Engineer: The target is a TIR domain-containing protein from Citrus sinensis.
Target sequence: MGSALSSSSCKYDVFINFGGGDTRDNFTSHLVAALHDRNVKTFIDEEIRRGDEISTAISDAIEASKISVIIFSEDYASSKWCLNELLKILECKGKKGQIVIPVFYEVDPSDVCYQSGSFRDPFVMHEGQFQVHPENVQKWRDGLTEASLIVGLDSMDFR
Starting binder, a 75-residue minibinder: MSKKEKKMEKRVEYIERLAELQELGNNMAENSGFDFEKLEKIQKKYREKFRKAKDIDEKLELLKEYEEDIEKEFR

Structure prediction before any mutation:
Amino acid sequence: MGSALSSSSCKYDVFINFGGGDTRDNFTSHLVAALHDRNVKTFIDEEIRRGDEISTAISDAIEASKISVIIFSEDYASSKWCLNELLKILECKGKKGQIVIPVFYEVDPSDVCYQSGSFRDPFVMHEGQFQVHPENVQKWRDGLTEASLIVGLDSMDFR
Amino acid sequence: MSKKEKKMEKRVEYIERLAELQELGNNMAENSGFDFEKLEKIQKKYREKFRKAKDIDEKLELLKEYEEDIEKEFR
Repeated sequence: MGSALSSSSCKYDVFINFGGGDTRDNFTSHLVAALHDRNVKTFIDEEIRRGDEISTAISDAIEASKISVIIFSEDYASSKWCLNELLKILECKGKKGQIVIPVFYEVDPSDVCYQSGSFRDPFVMHEGQFQVHPENVQKWRDGLTEASLIVGLDSMDFR
Repeated sequence: MSKKEKKMEKRVEYIERLAELQELGNNMAENSGFDFEKLEKIQKKYREKFRKAKDIDEKLELLKEYEEDIEKEFR
């Protein structure tokens, strides 16, 4: 009960950042169930997602969490929303030492680091969109590179 | 417990141990006079070892070694 995955000082023990559909019914749901069985207070995005106010609620949840688990997956970088959450998570790591655990689910950490493989084409798409500023895309790239260097769970080794 | 559930429990154990290690490192970084260069050197050493580990059992053993190296620096 008093493990690193449980804390009396934070509203949530764990915040889950994930790419949505490619892991929702598989790895992510099983991870969340296992955390719940251990009485780990876990925030997962889909529980409070509503319209434009979702980003404020998500930002608050990240700030109120002891640990952020980032589930990198094939479709992760296609979601600008996931990428913006990543930036907030890394901000919390830098400002107050939030613990960040990357999970490389069926993706190579080097592809996250260099935005290659499944991480390449999403950035071609982002760079081509009128609503996306080039400096935001670079921040996303830098964030992915930073997160890829954090020791985490590499699920490719366990396939 | 199913094979899939056993694998996930081991992954959760690994995540818990990683979080404990980061918390330890964060606490050390807040101490005045702590040798940040030595801590950084240890972190780089283990980052490379984790990248080369074959499975989660080897990673769990590496976590034991990592924690021991960190604790020596606090002594």
Structures and binding outcomes here all come from computer prediction; none has been measured at the bench. Take the starting design as the template. Up, down, or flat: predicted binding after M8->N, E20->K and F50->I together?

Analyst: Down, by a large predicted margin, so the template is unchanged. M8 sits on binder helix 1 and lies against target residues F27, H30 and L31. N8 keeps only faint contact with H30 and A34. E20, further along the helix, rests on target A4, and K20 hardly reaches it. On helix 2, I50 still meets target V151, as F50 does. A likely factor is the swap of a greasy side chain for a polar one at position 8, but the three replacements are not separated here.

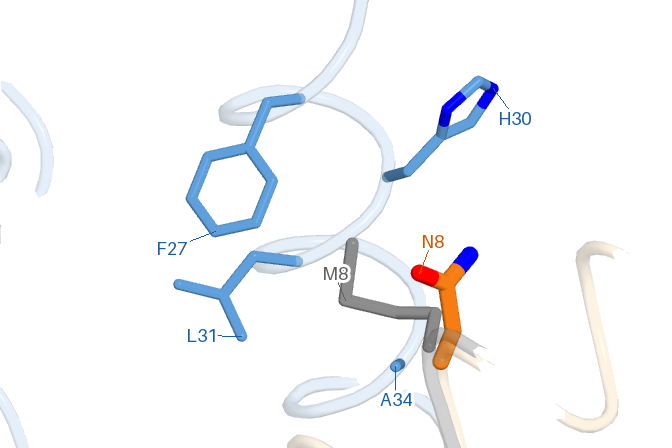
Close-up of M8->N with target residues F27, H30, L31 and A34, the old side chain in gray, the new one in orange and the target in blue. Dashes in these pictures mark polar contacts in a single prediction; the discussion ignores those that don't recur across predictions.

Engineer: Next is E13->W, on helix 1. If this variant were made, would it lose grip on the target?

Analyst: No, its grip is predicted to tighten, and the W13 design becomes the template. The contacts don't explain why. E13 has no steady target contact, and W13 only grazes target R38. Elsewhere, binder E9 loses its salt bridge with R38, and A19 loses its contact with I67. The gain is a plain one in the prediction, but its source stays open.

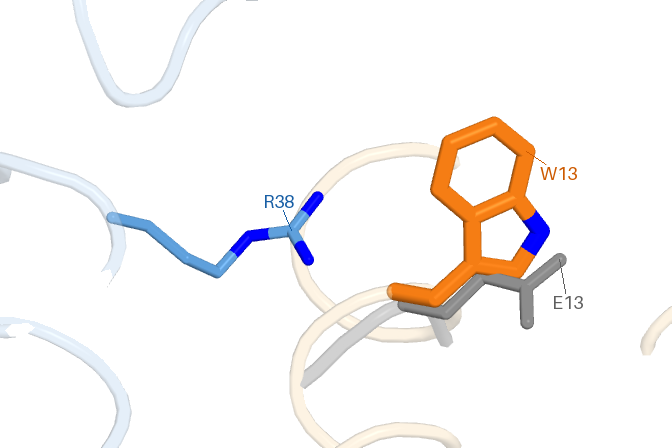
Close-up of E13->W with target residue R38.

Engineer: Keeping W13, take E23->V, lower on the same helix. Does this variant enhance predicted binding of the binder to the target?

Analyst: No, it reduces predicted binding, and by a lot; E23 stays in the template. E23 forms a salt bridge with target K66. V23 rests against I99 instead, and binder A19 regains contact with I67. The probable reason is charge: valine can't pair with the lysine, and the added nonpolar contact doesn't make up for it.

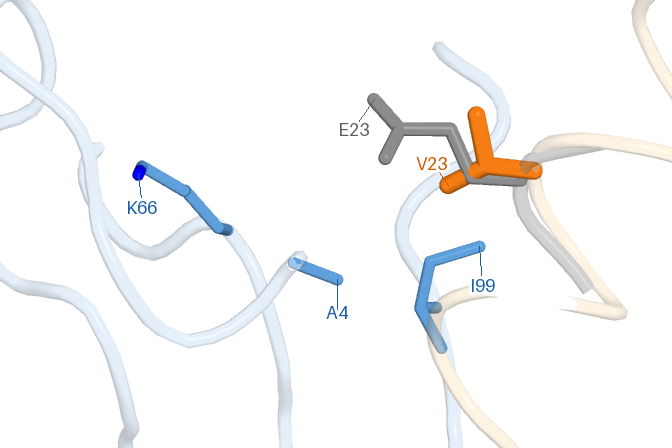
Close-up of E23->V with target residues A4, K66 and I99.

Engineer: What about an aromatic there, E23->F? Relative to the template, is it a tighter or a looser predicted binder?

Analyst: Looser, again by a large predicted margin, and the template stands. F23 also trades the K66 salt bridge for contact with I99. Binder E16 loses a hydrogen bond to target S3, while the backbone of binder I56 gains one to D157. Like valine, phenylalanine has no charge to offer K66, which may be why both fall so far in this template.

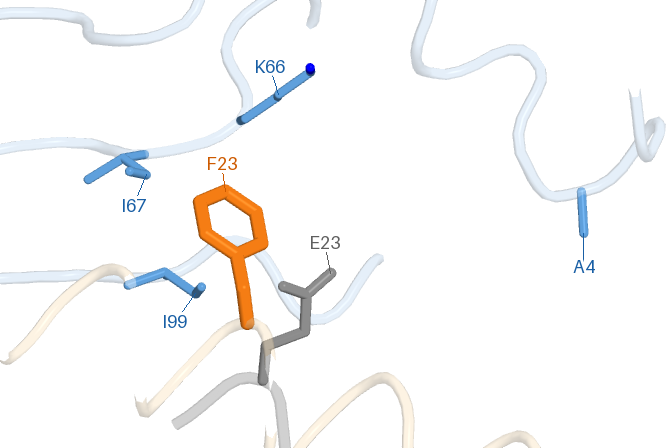
Close-up of E23->F with target residues A4, K66, I67 and I99.

Engineer: Now V12->Q, near the middle of helix 1. Could it cost the binder some of its predicted grip?

Analyst: Yes, the grip is predicted to loosen greatly, so V12 stays. V12 nestles against target L35 and R38. For Q12 the model gives no placement it is sure of, so its new contacts can't be described. A plausible reading is that a polar amide is a poor replacement for a compact nonpolar side chain beside L35.

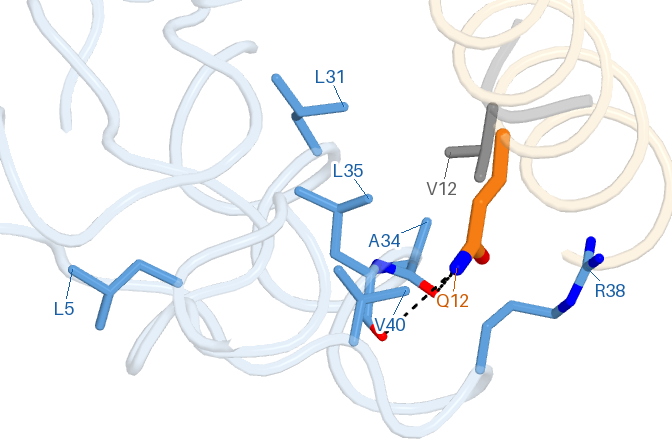
Close-up of V12->Q with target residues L5, L31, A34, L35, R38 and V40.

Engineer: Up, down, or flat: predicted binding after K7->M, also on helix 1?

Analyst: Flat, and the template keeps K7. The lysine makes only slight contact with target R159, and M7 makes no lasting contact at all. Binder A19 picks up I67. With so little interaction at position 7 to begin with, there is probably little to lose.

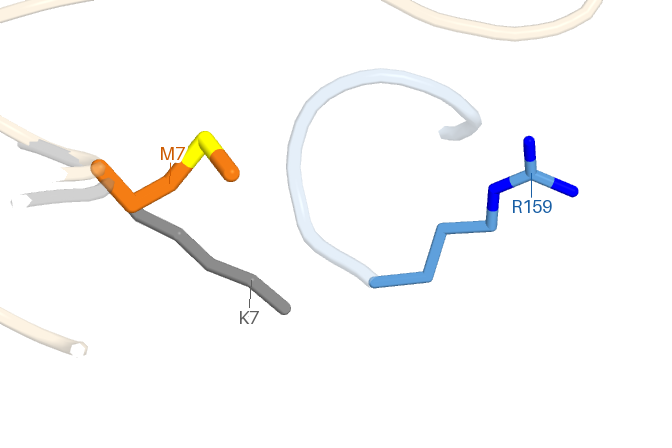
Close-up of K7->M with target residue R159.

Engineer: Moving to helix 2, consider R47->K. If this variant were made, would it lose grip on the target?

Analyst: Yes, its grip is predicted to loosen plainly, and R47 is retained. The arginine side chain hydrogen-bonds to the backbone of target L149 and also lies against that residue. K47 touches L149 and V151 but lacks the hydrogen bond. Binder R51 also loses one, to the backbone of S148. The positive charge is the same in both, so the lost hydrogen bonds are the likelier cause.

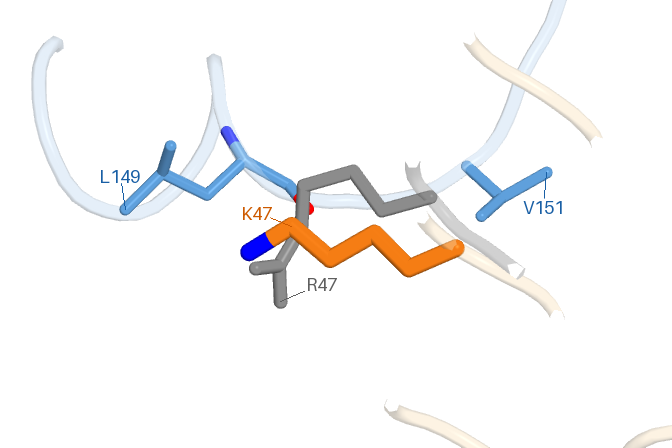
Close-up of R47->K with target residues L149 and V151.

Engineer: Back on helix 1, try E20->L. Does this variant enhance predicted binding to the target?

Analyst: No, it reduces predicted binding sharply, and E20 remains in the template. Both E20 and L20 sit against target A4, and binder A19 even gains contact with I67. The listed contacts therefore don't account for the size of the drop. What can be said is that removing the negative charge here goes with a large predicted loss.

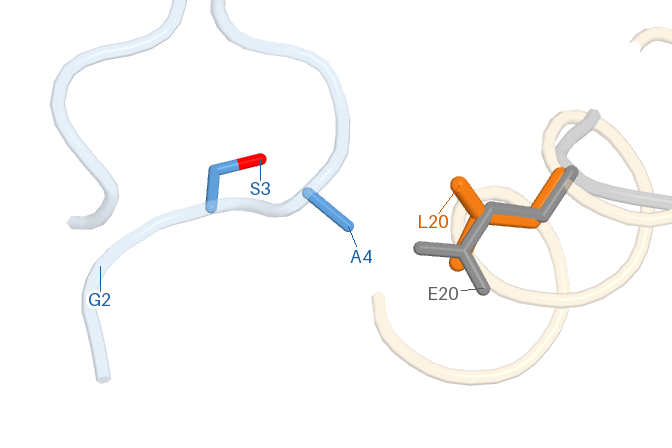
Close-up of E20->L with target residues G2, S3 and A4.

Engineer: Three together now: Y14->L and E16->S on helix 1, with I56->N on helix 3. Relative to the template, is the predicted binder tighter or looser?

Analyst: Neither; predicted affinity matches the template, which is kept. Y14 hydrogen-bonds to the backbone of target G152 and touches G152 and L153; L14 meets L153 and D157. E16 has a salt bridge with R38, a hydrogen bond to S3 and contact with L5, of which S16 keeps only L5. Position 56 has weak contact either way. The level result despite those losses isn't explained by the contacts, and effects may be cancelling among the three.

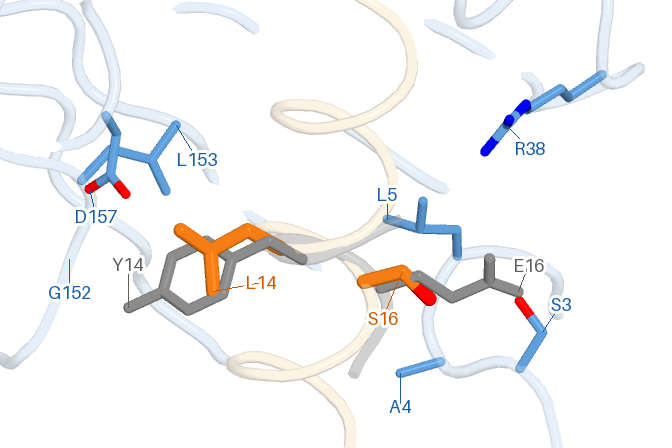
Close-up of E16->S and Y14->L with target residues S3, A4, L5, R38, G152, L153 and D157.

Engineer: Another trio: E9->Q and Y14->L on helix 1, and F50->I on helix 2. Could it cost the binder some of its predicted grip?

Analyst: No, the grip is predicted to tighten, and all three replacements enter the template beside W13. E9 makes slight contact with target R38, while Q9 hydrogen-bonds to it. L14 gives up the tyrosine's hydrogen bond to G152 but still meets L153. I50 touches V151 and D154 only lightly, where F50 sits firmly on V151. Binder A19, E23 and R47 gain contact with I67, I99 and V151 in turn. Those gains may contribute, but no single replacement can be credited.

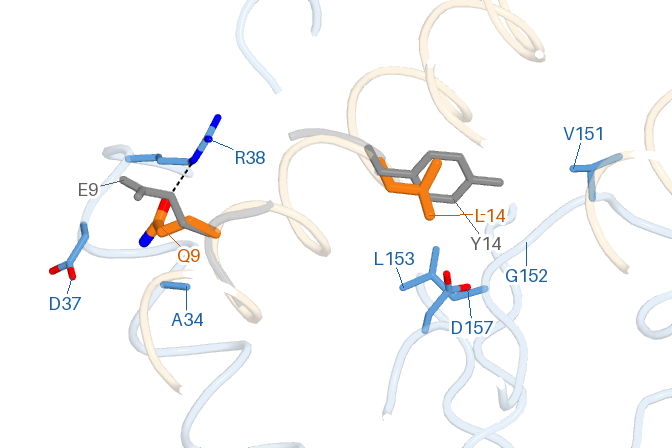
Close-up of Y14->L and E9->Q with target residues A34, D37, R38, V151, G152, L153 and D157.

Engineer: On that new template, take R11->L and L18->A on helix 1 with R47->K on helix 2. Up, down, or flat in predicted binding?

Analyst: Down, by a large predicted margin, so none is carried forward. R11 touches target L153 and F158 and hydrogen-bonds to the backbone of D157. L11 drops that bond but reaches F27, L31, V103, M156 and F158. L18 lies against I101, V151 and G152, whereas A18 meets only I67. K47 loses steady contact altogether. The whole binder also shifts in the model. Smaller side chains at 18 and 47 may hold it less firmly, though the shares can't be divided.

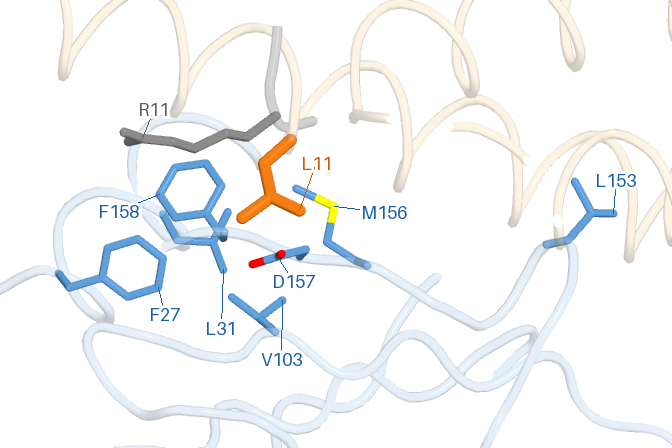
Close-up of R11->L with target residues F27, L31, V103, L153, M156, D157 and F158.

Engineer: Then R11->Y alone. If this variant were made, would it lose grip on the target?

Analyst: No, its grip is predicted to tighten plainly, and Y11 joins the template. The tyrosine lies against target F27, L153, M156 and F158, and hydrogen-bonds to the backbone of D154 in place of the arginine's bond to D157. Binder K4 and K7 gain contact with F158, and K7 now hydrogen-bonds to the D157 backbone. E23, however, loses its salt bridge with K66. An aromatic ring that also carries a hydroxyl probably suits this mix of greasy residues and exposed backbone.

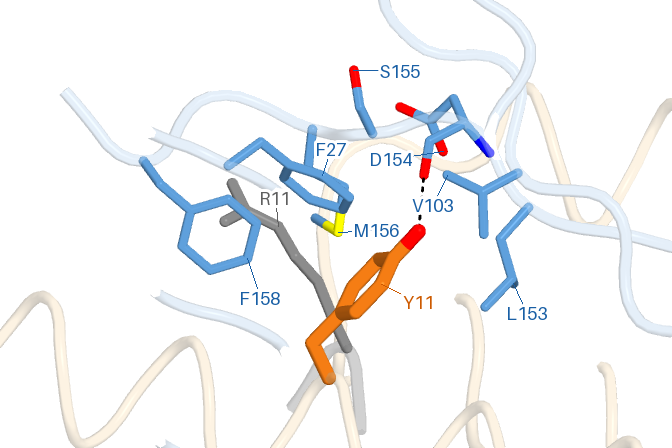
Close-up of R11->Y with target residues F27, V103, L153, D154, S155, M156 and F158.

Engineer: With Y11 in place, K7->R. Does this variant enhance predicted binding?

Analyst: No, predicted binding is unaltered, and K7 stays. Lysine and arginine alike hydrogen-bond to the backbone of target D157 and rest on F158. Both are long and positively charged, which likely explains the match.

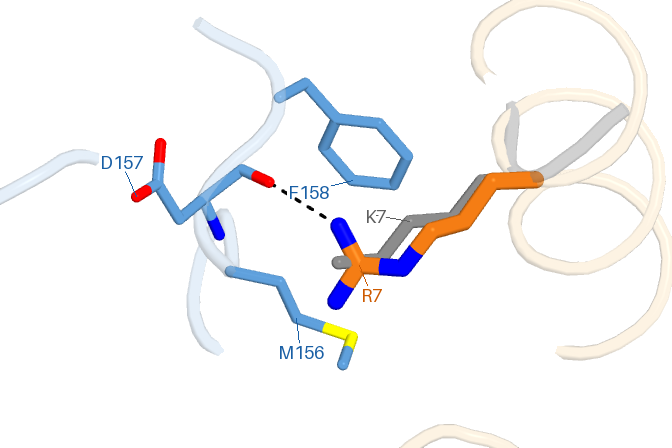
Close-up of K7->R with target residues M156, D157 and F158.

Engineer: Position 23 again, now E23->A. Relative to the template, is it a tighter or a looser predicted binder?

Analyst: Neither; predicted affinity matches, and E23 is kept. In this template E23 touches target I99 but no longer pairs with K66. A23 has just a trace of contact with I99. With the salt bridge already gone, trimming the side chain probably gives up little.

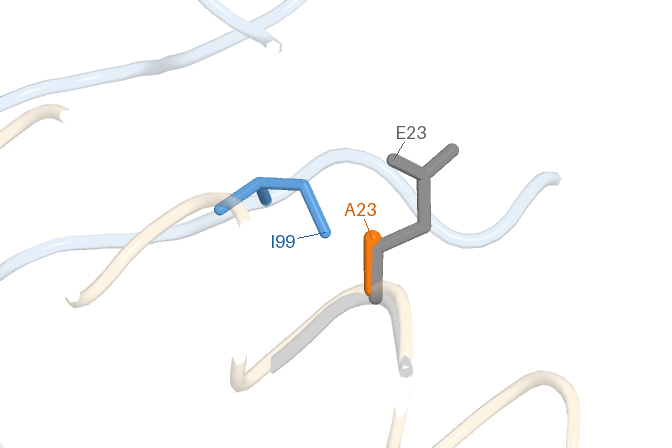
Close-up of E23->A with target residue I99.

Engineer: On helix 2, R51->H. Could it cost the binder some of its predicted grip?

Analyst: No, the grip is predicted to stay as before, and R51 stays too. R51 lies against target P109 and D154; H51 keeps P109 only. Binder Q9 gains a hydrogen bond to R38, while K4 loses F158 and M8 loses A34. These small gains and losses may roughly balance.

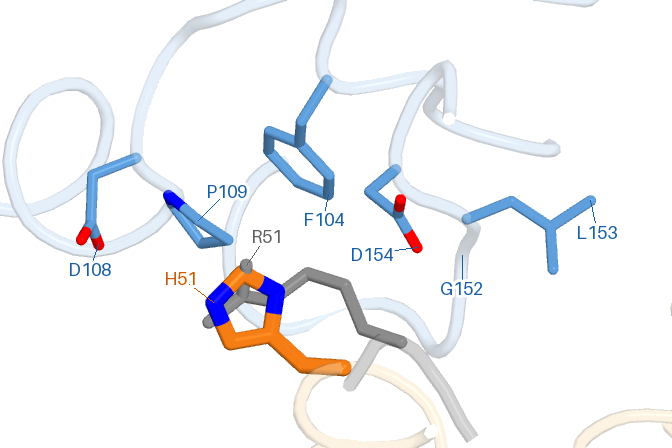
Close-up of R51->H with target residues F104, D108, P109, G152, L153 and D154.

Engineer: Q9->L, on helix 1. Up, down, or flat in predicted binding?

Analyst: Flat, so Q9 remains. Q9 hydrogen-bonds to the backbone of target A34 and touches A34 and R38. L9 retains only the contact with A34. Leucine's nonpolar fit to that alanine may offset the lost hydrogen bond.

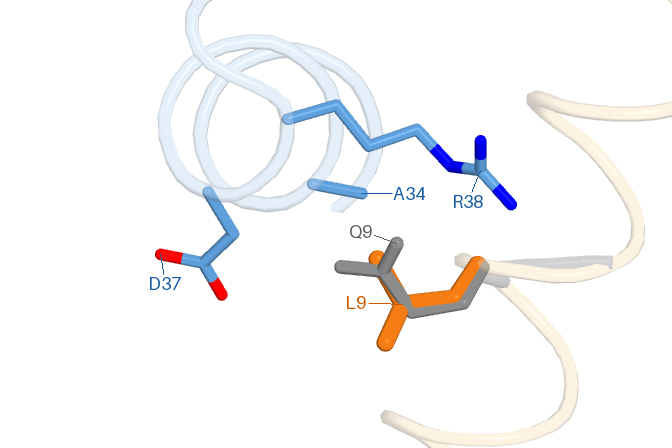
Close-up of Q9->L with target residues A34, D37 and R38.

Engineer: Three at once: E23->L on helix 1, E40->A on helix 2 and K59->Q on helix 3. If this variant were made, would it lose grip on the target?

Analyst: Yes, its grip is predicted to loosen plainly, and the template is unchanged. L23 keeps contact with target I99, and position 40 has no steady contact before or after. K59 has a salt bridge with D154 and touches M156; Q59 hydrogen-bonds to the D154 backbone and loses M156. The missing charge pair is a reasonable suspect, but the trio leaves it unproven.

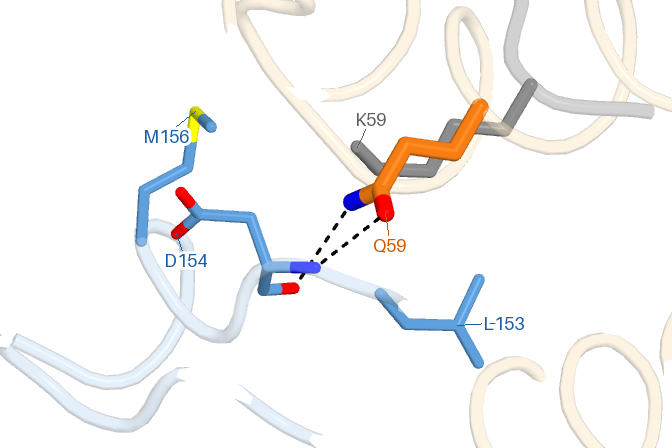
Close-up of K59->Q with target residues L153, D154 and M156.

Engineer: Now K4->E and K7->L on helix 1, with R51->H on helix 2. Does this variant enhance predicted binding?

Analyst: No, predicted binding is unaltered, and none of the three is adopted. E4 loses the lysine's contact with target F158. L7 gives up the hydrogen bond to D157 but still touches D157 and F158. H51 again keeps P109 and drops D154. Leucine's contact with F158 may help cover the losses, though the three effects can't be told apart.

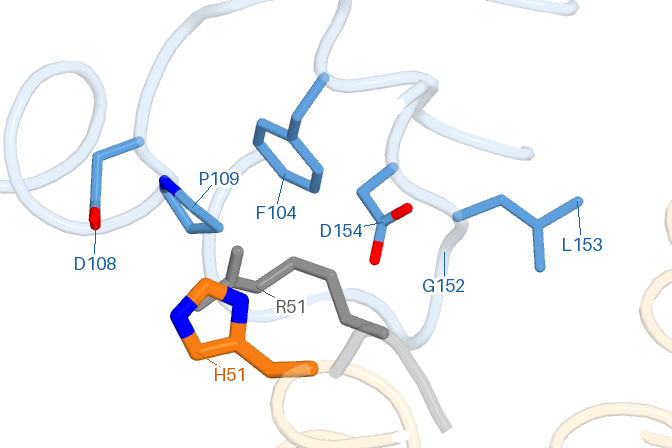
Close-up of R51->H with target residues F104, D108, P109, G152, L153 and D154.

Engineer: And Q43->N on helix 2. Relative to the template, is it a tighter or a looser predicted binder?

Analyst: Neither; predicted affinity matches the template, and Q43 stays. Both side chains touch target V151, and binder Q22 gains a hydrogen bond to that residue's backbone. The two are polar amides differing only in length, so a similar result is unsurprising.

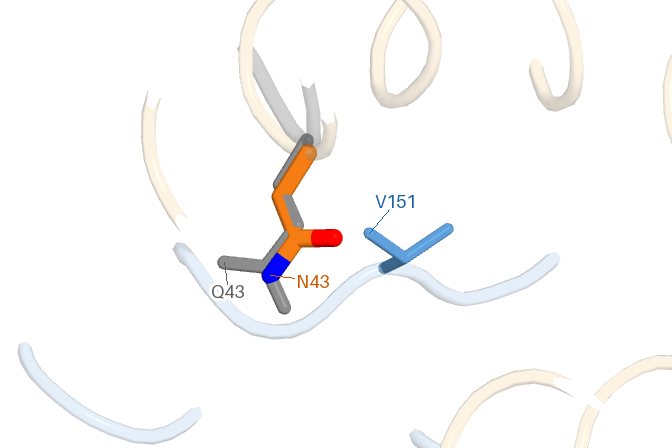
Close-up of Q43->N with target residue V151.

Engineer: Which design stands best overall, and what does it carry?

Analyst: The Y11 template does. It differs from the start by E9->Q, R11->Y, E13->W, Y14->L and F50->I, and is predicted to bind far better than the starting design.
Best design: MSKKEKKMQKYVWLIERLAELQELGNNMAENSGFDFEKLEKIQKKYREKIRKAKDIDEKLELLKEYEEDIEKEFR

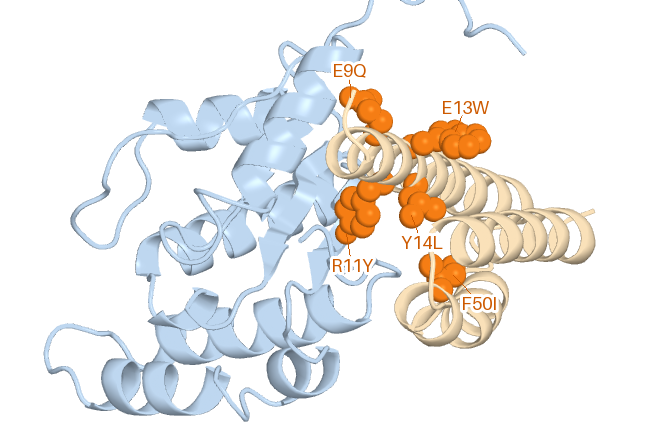
The whole final complex, with the target in pale blue, the binder in pale orange and the side chains that differ from the start as orange spheres.

Engineer: So what does this target want from a binder?

Analyst: The predictions favor a helix 1 with a greasy face. M8, V12, I15 and L18 meet target residues including F27, L31, L35, I101 and V151, and they call for nonpolar side chains. Glutamine at 12 is costly by itself; asparagine at 8 and alanine at 18 appear only in combinations that fall sharply, so those two warnings are softer.

Position 11 favors tyrosine, which meets F27, L153, M156 and F158 and hydrogen-bonds to the D154 backbone. Tryptophan at 13 also helps in the prediction, for reasons the contacts don't show. Q9, L14 and I50 arrive together in an improved design, so their separate worth is unknown, and leucine does as well as glutamine at 9 later on.

On helix 2, keep arginine at 47 for its hydrogen bond to the L149 backbone, since even lysine is predicted to be weaker. On helix 3, a positive charge at 59 facing D154 looks worth keeping, though its replacement is tested only in company.

Keep glutamate at 20; leucine there is predicted to be much worse, for unclear reasons. Position 23 depends on context: valine and phenylalanine do badly while glutamate pairs with K66, yet alanine is harmless once that pairing is gone. Positions 7, 43 and 51 tolerate the replacements tried, so they are better places to vary than the greasy face or R47.